# A minibinder against ribosomal protein L7AE

The surface that this binder covered on its target, the large-subunit ribosomal protein L7AE from Eubacteriales, centred on the positively charged beginning of a helix. Nearby lay a short strand, a largely nonpolar loop, and a hydrophobic patch with an aspartate at its rim.

Target sequence: MLDESLKKENNRVVGIKQTKRALEKGGVSYVYVARDADAGLLQPIVELCRIKGLEVKEVQTMSELGKICGIAVGAAVAAVQEK

Starting minibinder, 94 residues: SPEEKKAKEKLEDEAIKLVEKELPKKYQAAMKDILLEAIDVFPLEEARKAVKEIEKLMKKFKGSKKEFKEMLKKIKEKYKDQEELKRKIKSILN

Predicted starting complex, target first:
């Protein structure tokens, strides 16, 4: 059920700073956040998405988002990039 | 300053390439995020030092998840006085 774009490195970036860089550069379609992630760390990302009119989608946990992205640790956020 | 901003952007690009060279793919995203945070929160010369110190740790990395988490704990302790960086690393370890 989850977005196939998260599975491929070329289709997304993972992590708060990498997502912020991508949002500032443009070319982000939408963003996933984990519901159990540190809300203070996510706040700048969520606000930037709101300003740019980008959808913010949720997964339940950082562990789930990290697993979908194929990384060894949890992820608070991932951005799906436009092609 | 514009010169410092450009130098930090160059350092960011260098840090990304370093992570891609030194770490297996499954650890790269987390380490890139840590290095980019460090570059953001420190003045340029301190950021350069932090990248070099973290590079030393990455070169010793043997590839296990346990060793990766131990490396992150060492980075967290080394830079514990920087709250933003500490908070980010705690979040990744959680």
């Amino acid at each position: 059920m989850l977005d196939e774009s998260l599975k491929k490195e070329n289709n997304r970036v993972v992590g708060i700073k990498q997502t912020k860089r991508a949002l500032e550069k443009g070319g982000v379609s939408y963003v996933y956040v984990a519901r159990d992630a540190d809300a203070g760390l996510l706040q700048p990302i969520v606000e930037l998405c709101r300003i740019k009119g980008l959808e913010v989608k949720e997964v339940q946990t950082m562990s789930e988002l990290g697993k979908i992205c194929g990384i060894a640790v949890g992820a608070a956020v991932a951005a799906v990039q436009e092609k | 300053s514009p010169e410092e901003k450009k130098a930090k952007e160059k350092l960011e690009d260098e840090a990304i390439k370093l992570v891609e060279k030194e770490l297996p793919k499954k650890y790269q995203a987390a380490m890139k995020d840590i290095l980019l945070e460090a570059i953001d929160v420190f003045p340029l010369e301190e950021a350069r030092k932090a990248v070099k110190e973290i590079e030393k740790l990455m070169k010793k990395f043997k590839g296990s998840k346990k060793e990766f988490k131990e490396m992150l704990k060492k980075i967290k302790e080394k830079y514990k006085d920087q709250e933003e960086l500490k908070r980010k690393i705690k979040s990744i370890l959680n």

Nothing was tested at the bench; all structures and effects on binding are computed predictions.

In the starting complex, binder helix 2 ran from the target loop at Ile71 and Ala72 to the helix beginning at target Ile16, Lys17 and Gln18. Binder helix 4 also met that loop, helix 1 reached target Arg21, and helix 5 touched target Asp38, Leu41 and Val73. Each candidate was made from, and compared with, the best design so far, called the working design.

## Helix 2 and its polar flanks

E12Q + D13E + K32Y ranked far lower than the starting design. Binder Asp13 had formed a salt bridge with target Arg21, which binder Glu12 only grazed, and binder Lys32 had rested against target Gln18. The candidate could not be placed reliably on the target, so no single replacement could be blamed.

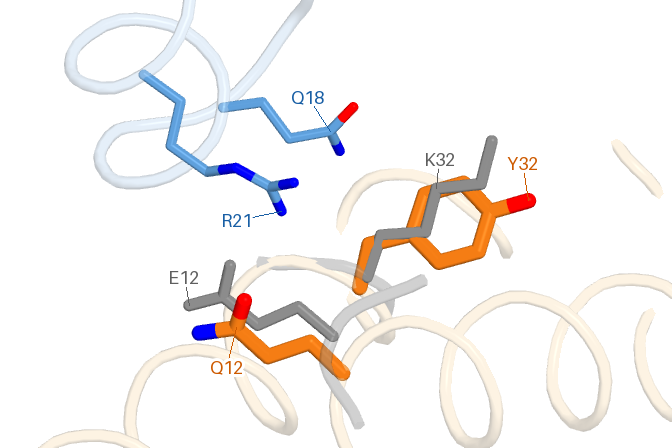
K32Y and E12Q are shown near target Gln18 and Arg21, with old side chains in gray, new ones in orange and target residues in blue. In every panel, a dashed line is a polar contact in that particular model; some don't hold up in repeat predictions, and the text doesn't count them.

P24K + K25S + K26P was predicted to be tolerated, ranking about level, and was not kept. Binder position 24 made no lasting contact in either form. Ser25 exchanged the lysine's salt bridge to target Glu9 for a hydrogen bond. Binder Pro26 still lay against target Ile71 and preserved the backbone hydrogen bond with target Ala72, a bond that proline can accept through its carbonyl.

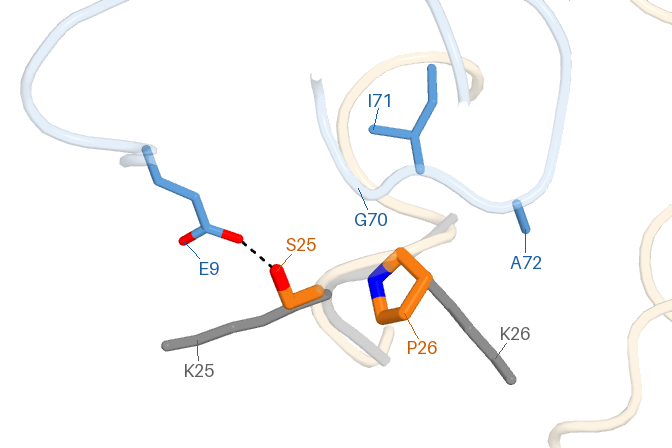
K26P and K25S appear with target Glu9, Gly70, Ile71 and Ala72.

Q28H came out far behind in the prediction. Neither glutamine nor histidine at this helix 2 position touched the target consistently, so the contacts did not explain the loss.

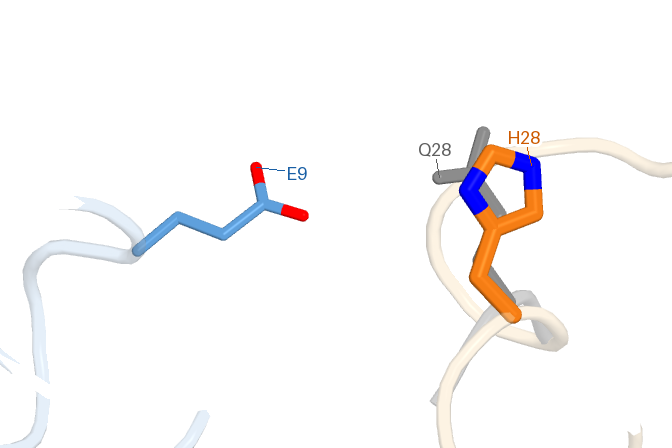
Q28H is drawn with target Glu9.

K32E + D33M was predicted to be severely damaging, and no dependable bound structure emerged. Binder Asp33 had hydrogen-bonded to the backbone of target Ile16, Lys17 and Gln18. The first turn of a helix exposes amide groups that suit a carboxylate, and methionine is a poor partner for them. This was a plausible cause, although the charge reversal beside target Gln18 may have contributed.

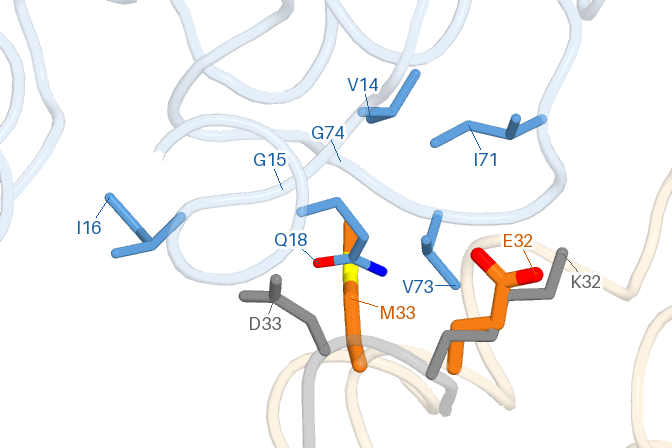
D33M and K32E are shown with target residues including Val14, Gly15, Ile16 and Gln18.

## The Leu41 patch and the start of the target helix

K26P + R87K + S91M was predicted to be advantageous and became the working design. On binder helix 5, Ser91 had scarcely reached target Leu41 and Met62, whereas Met91 settled against both, and against Ala37, Asp38 and Ala76. Binder Lys87 retained the salt bridge to target Asp38, and Pro26 the backbone bond to target Ala72. Covering the hydrophobic patch with a long, flexible side chain seemed the likeliest benefit, though this candidate did not isolate it.

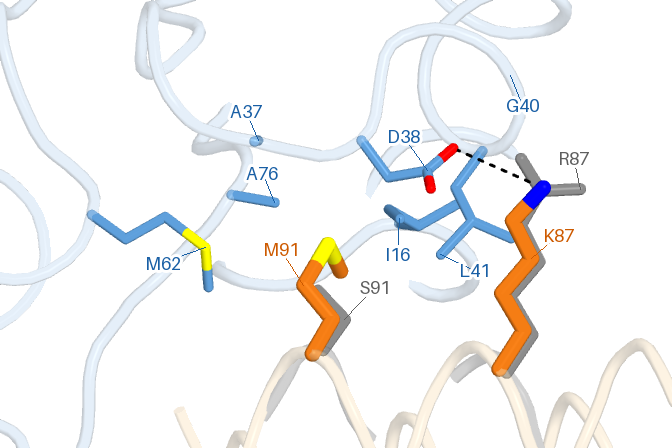
S91M and R87K appear with target residues including Ala37, Asp38, Leu41, Met62 and Ala76.

P26K + L35V + M91S ranked far lower. Binder Ser91 again fell short of the patch, and Lys87 lost its salt bridge to target Asp38. Binder Lys26 kept the contacts with target Ala72, while position 35 had no stable contact before or after. The uncovered patch probably mattered, but valine, a poorer helix former than leucine, could also have unsettled helix 2.

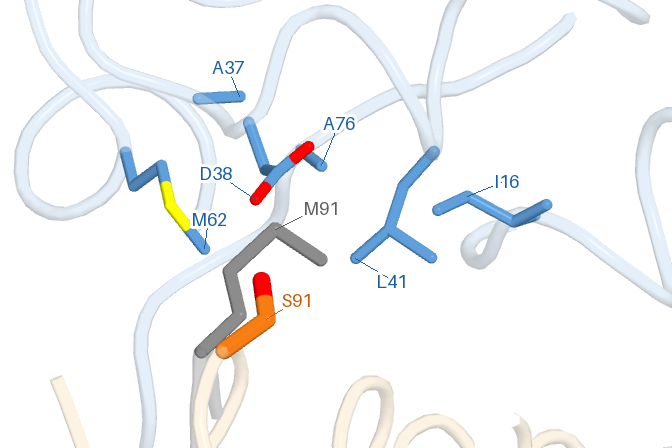
M91S is drawn with target residues including Leu41, Met62 and Ala76.

D33N alone was expected to reduce affinity sharply. The binder's asparagine still hydrogen-bonded to the backbone of target Ile16, Lys17 and Gln18, and even added Val14. It lacked the negative charge, however, that complements the positive end of a helix dipole. Elsewhere, binder Lys88 came close to the like-charged target Lys17, and the salt bridge to target Asp38 disappeared. Hydrogen bonding without charge was apparently insufficient at position 33.

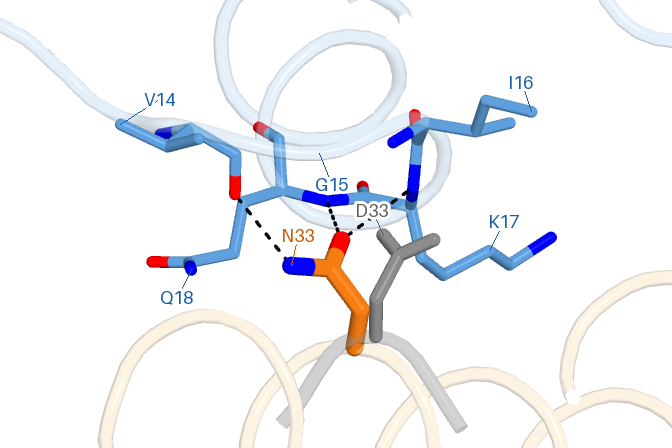
D33N is shown beside target Val14 through Gln18.

With M91Q, the candidate came out behind in the prediction. Binder Gln91 still lay against target Ala37, Leu41 and Met62 and added a hydrogen bond to the Asp38 backbone, but it no longer met Ala76. Because the two side chains are similar in length, this single replacement suggested that the patch preferred nonpolar surface to an extra polar bond.

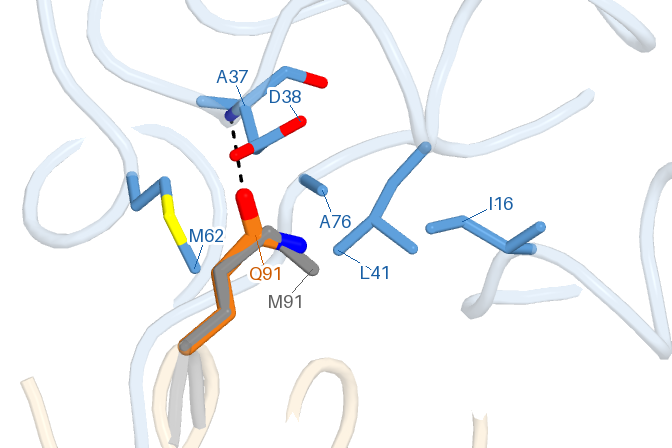
M91Q appears with target residues including Asp38, Leu41, Met62 and Ala76.

L36D was predicted to be strongly damaging. Leu36, on binder helix 2, had leaned on target Lys17 and Gln18. Aspartate gained a salt bridge to target Arg21 but gave up the Gln18 contact, and binder Asp33 lost its bond to the Gln18 backbone. The new ion pair seemingly could not repay the loss of nonpolar cover next to that hydrogen-bond network.

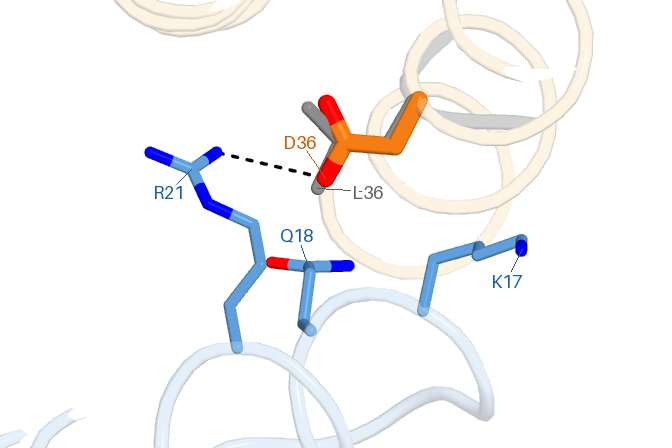
L36D is drawn with target Lys17, Gln18 and Arg21.

## The periphery, the Val14 strand and the Ala72 loop

K5E left the ranking essentially unchanged and was not carried forward. This position on binder helix 1 did not engage the target with either charge, which probably explained the tolerance.

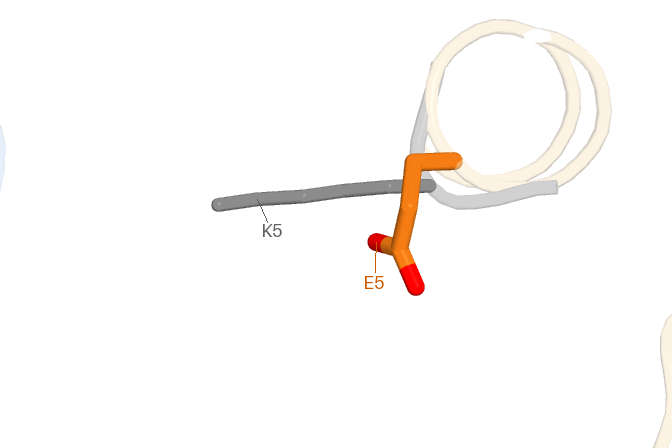
K5E is shown with no target residue close enough to be drawn.

A29L ranked far lower, and the model found no convincing placement for the binder. Ala29, on helix 2, had sat against target Val14 while its backbone hydrogen-bonded to target Gln18. So close an approach probably left no room for leucine.

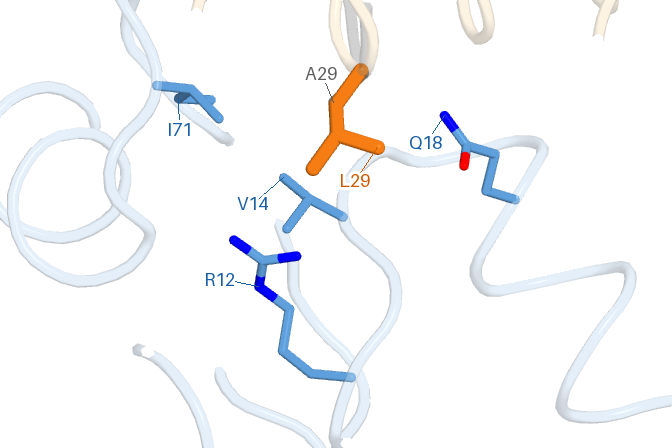
A29L appears with target Arg12, Val14, Gln18 and Ile71.

K25L + M91Y fell far behind in the prediction. Binder Leu25 touched target Glu9 but could not maintain the salt bridge, and neighbouring Pro26 stopped resting on target Ala72. Binder Tyr91 covered much of the methionine's patch and bonded to the target Asp38 backbone but, like glutamine, missed Ala76. The lost charge, the rigid ring or both could have been responsible.

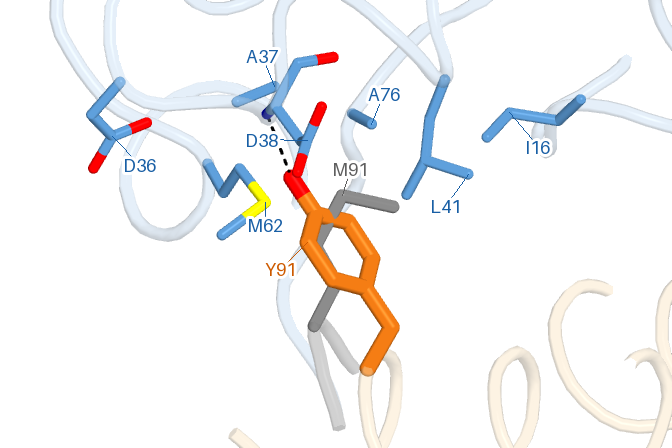
M91Y is drawn with target residues including Ala37, Asp38, Leu41 and Met62.

Y27M was expected to reduce affinity. Both side chains contacted target Ala72, but with methionine, Lys65 on binder helix 4 merely touched that residue instead of hydrogen-bonding to its backbone. The aromatic ring may have helped to organize this edge of the interface.

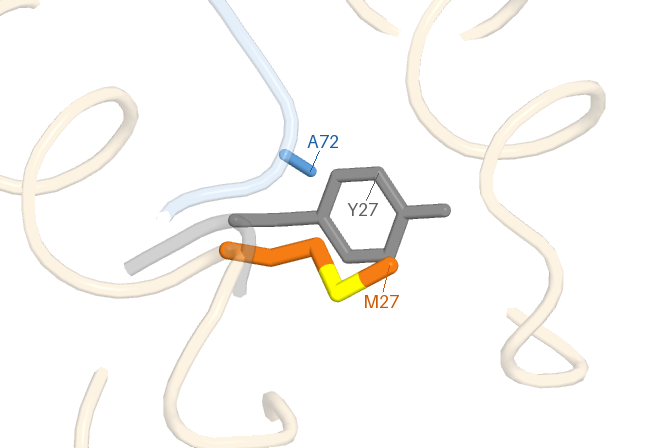
Y27M is shown beside target Ala72.

A30I + E84D ranked lower. Binder Ile30 reached target Ile71 and Val73, where alanine had only brushed Val73, and on helix 5 Asp84 lost the glutamate's faint contact with target Leu41. Meanwhile, the salt bridge from binder Asp13 to target Arg21 vanished, as did packing against target Ile16 and Gln18. The added bulk may have shifted helix 2, trading established contacts for new ones.

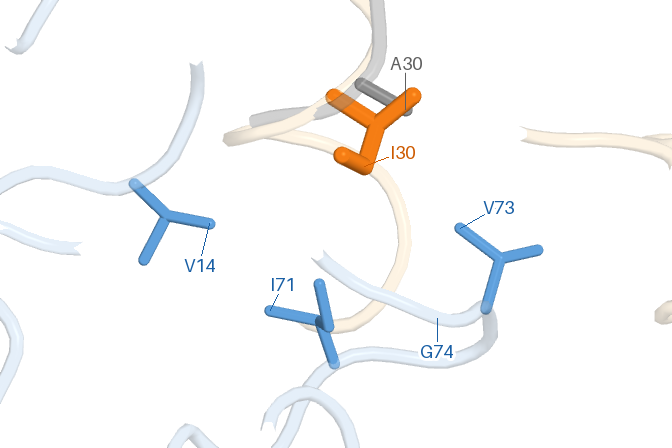
A30I appears with target Val14, Ile71, Val73 and Gly74.

E12I + D33S + F68W was predicted to be highly damaging and yielded no trustworthy complex. In the working design, binder Glu12 had paired with target Arg21, Asp33 had capped the target helix, and Phe68 had lain against target Val73. Given the result of D33N, losing the aspartate was a likely cause, though the other replacements could not be cleared.

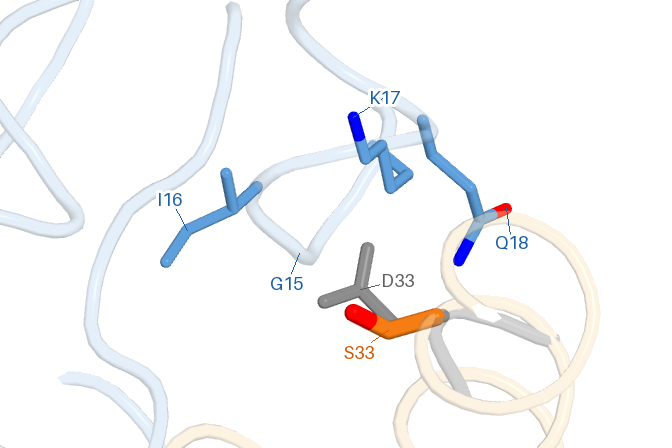
D33S, laid onto the earlier design's pose, is shown with target Gly15, Ile16, Lys17 and Gln18.

A29T + E37Q + K87Y came out far behind, also without a reliable predicted arrangement. Threonine put a branched side chain where alanine had met target Val14. The other replacements removed the charges by which binder Glu37 paired with target Lys17, and binder Lys87 with target Asp38. Crowding and lost ion pairs were both plausible explanations.

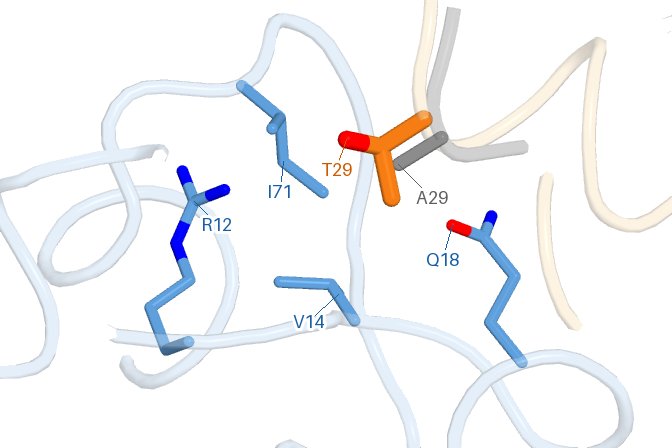
A29T is drawn with target Arg12, Val14, Gln18 and Ile71.

## The rims around Asp38, Lys17 and Arg21

K32A + K87R came out ahead in the prediction and became the working design. Binder Ala32 gave up most of the lysine's contact with target Gln18, while the restored Arg87 kept the salt bridge to target Asp38 and packed against it as well as Leu41. Alanine may have stabilized helix 2, or arginine's broad, flat end may have fitted the rim better; the two effects were not separated.

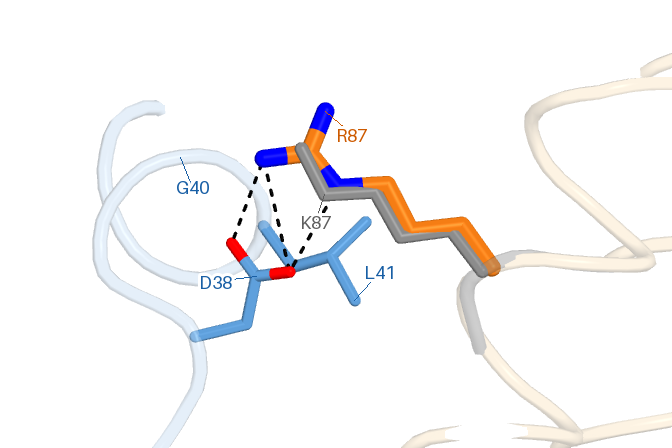
K87R is shown with target Asp38, Gly40 and Leu41.

K88L was expected to enhance affinity and was carried forward. Lys88, on binder helix 5, had skirted target Ile16, Lys17 and Leu41. Leucine itself touched Ile16 and Leu41 only lightly, but binder Met91 now also reached target Ile16. The gain plausibly came from removing a positive charge near target Lys17 and giving the methionine more nonpolar surroundings.

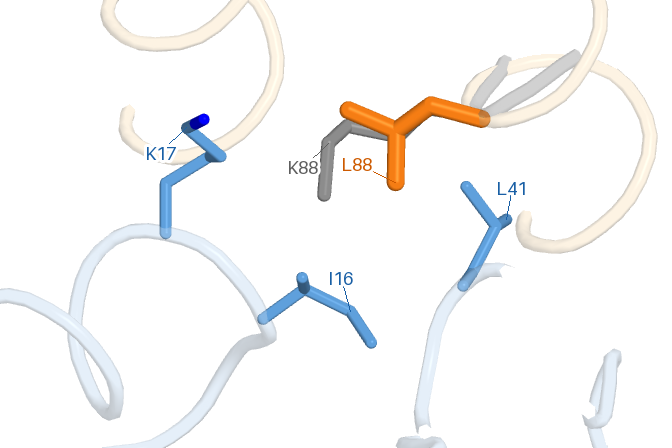
K88L appears with target Ile16, Lys17 and Leu41.

D13E + P26W + D40W ranked lower and was set aside. Binder Trp26 made the same contacts with target Ile71 and Ala72 as proline had. Binder Glu13, however, lost the salt bridge to target Arg21, and Trp40 lost the one to target Lys17. Those missing ion pairs offered the simplest explanation, despite a new hydrogen bond from binder Asp33 to target Gln18.

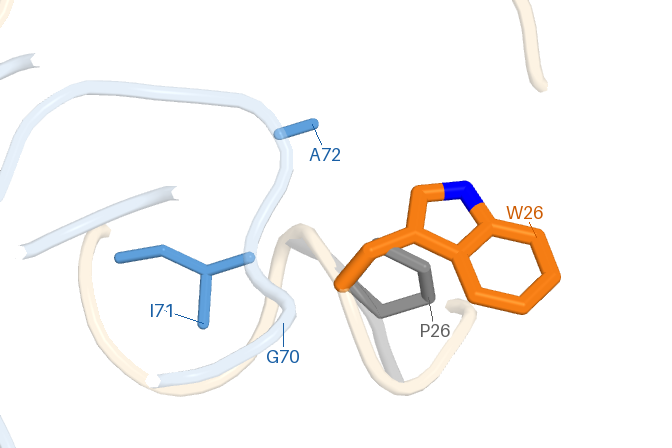
P26W is drawn with target Gly70, Ile71 and Ala72.

## The interface as a whole

The best design carried K26P + K32A + K88L + S91M. It ranked far higher than the starting design, and its interface was predicted with confidence.

Final sequence: SPEEKKAKEKLEDEAIKLVEKELPKPYQAAMADILLEAIDVFPLEEARKAVKEIEKLMKKFKGSKKEFKEMLKKIKEKYKDQEELKRLIKMILN

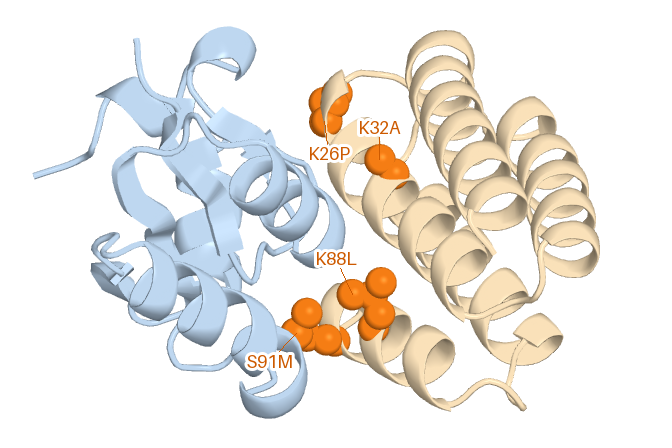
The whole final complex is shown with the target in pale blue, the binder in pale orange and the side chains that differ from the start as orange spheres.

The predictions favored two anchors on the binder. One was Asp33, whose negative charge capped the target helix at Ile16 to Gln18, and for which even asparagine was a poor substitute. The other was a long, flexible, nonpolar side chain at position 91, with methionine covering the target patch around Leu41 and Met62. Nearby, leucine was preferred to lysine at binder position 88 and to aspartate at position 36.

Around these anchors, the favored binder kept small alanines at positions 29 and 30, an aromatic Tyr27, and a backbone bond from position 26 to target Ala72 that survived several side chains. Its charges complemented the target's: Glu12 and Asp13 faced target Arg21, Glu37 and Asp40 faced target Lys17, Lys25 faced target Glu9, and Arg87 faced target Asp38. The predictions argued against neutralizing Asp33, adding bulk where helix 2 lay close to the target, placing histidine at position 28, and exchanging nonpolar packing for an extra polar bond. Candidates that removed the outer salt bridges also fared poorly, although always alongside other replacements.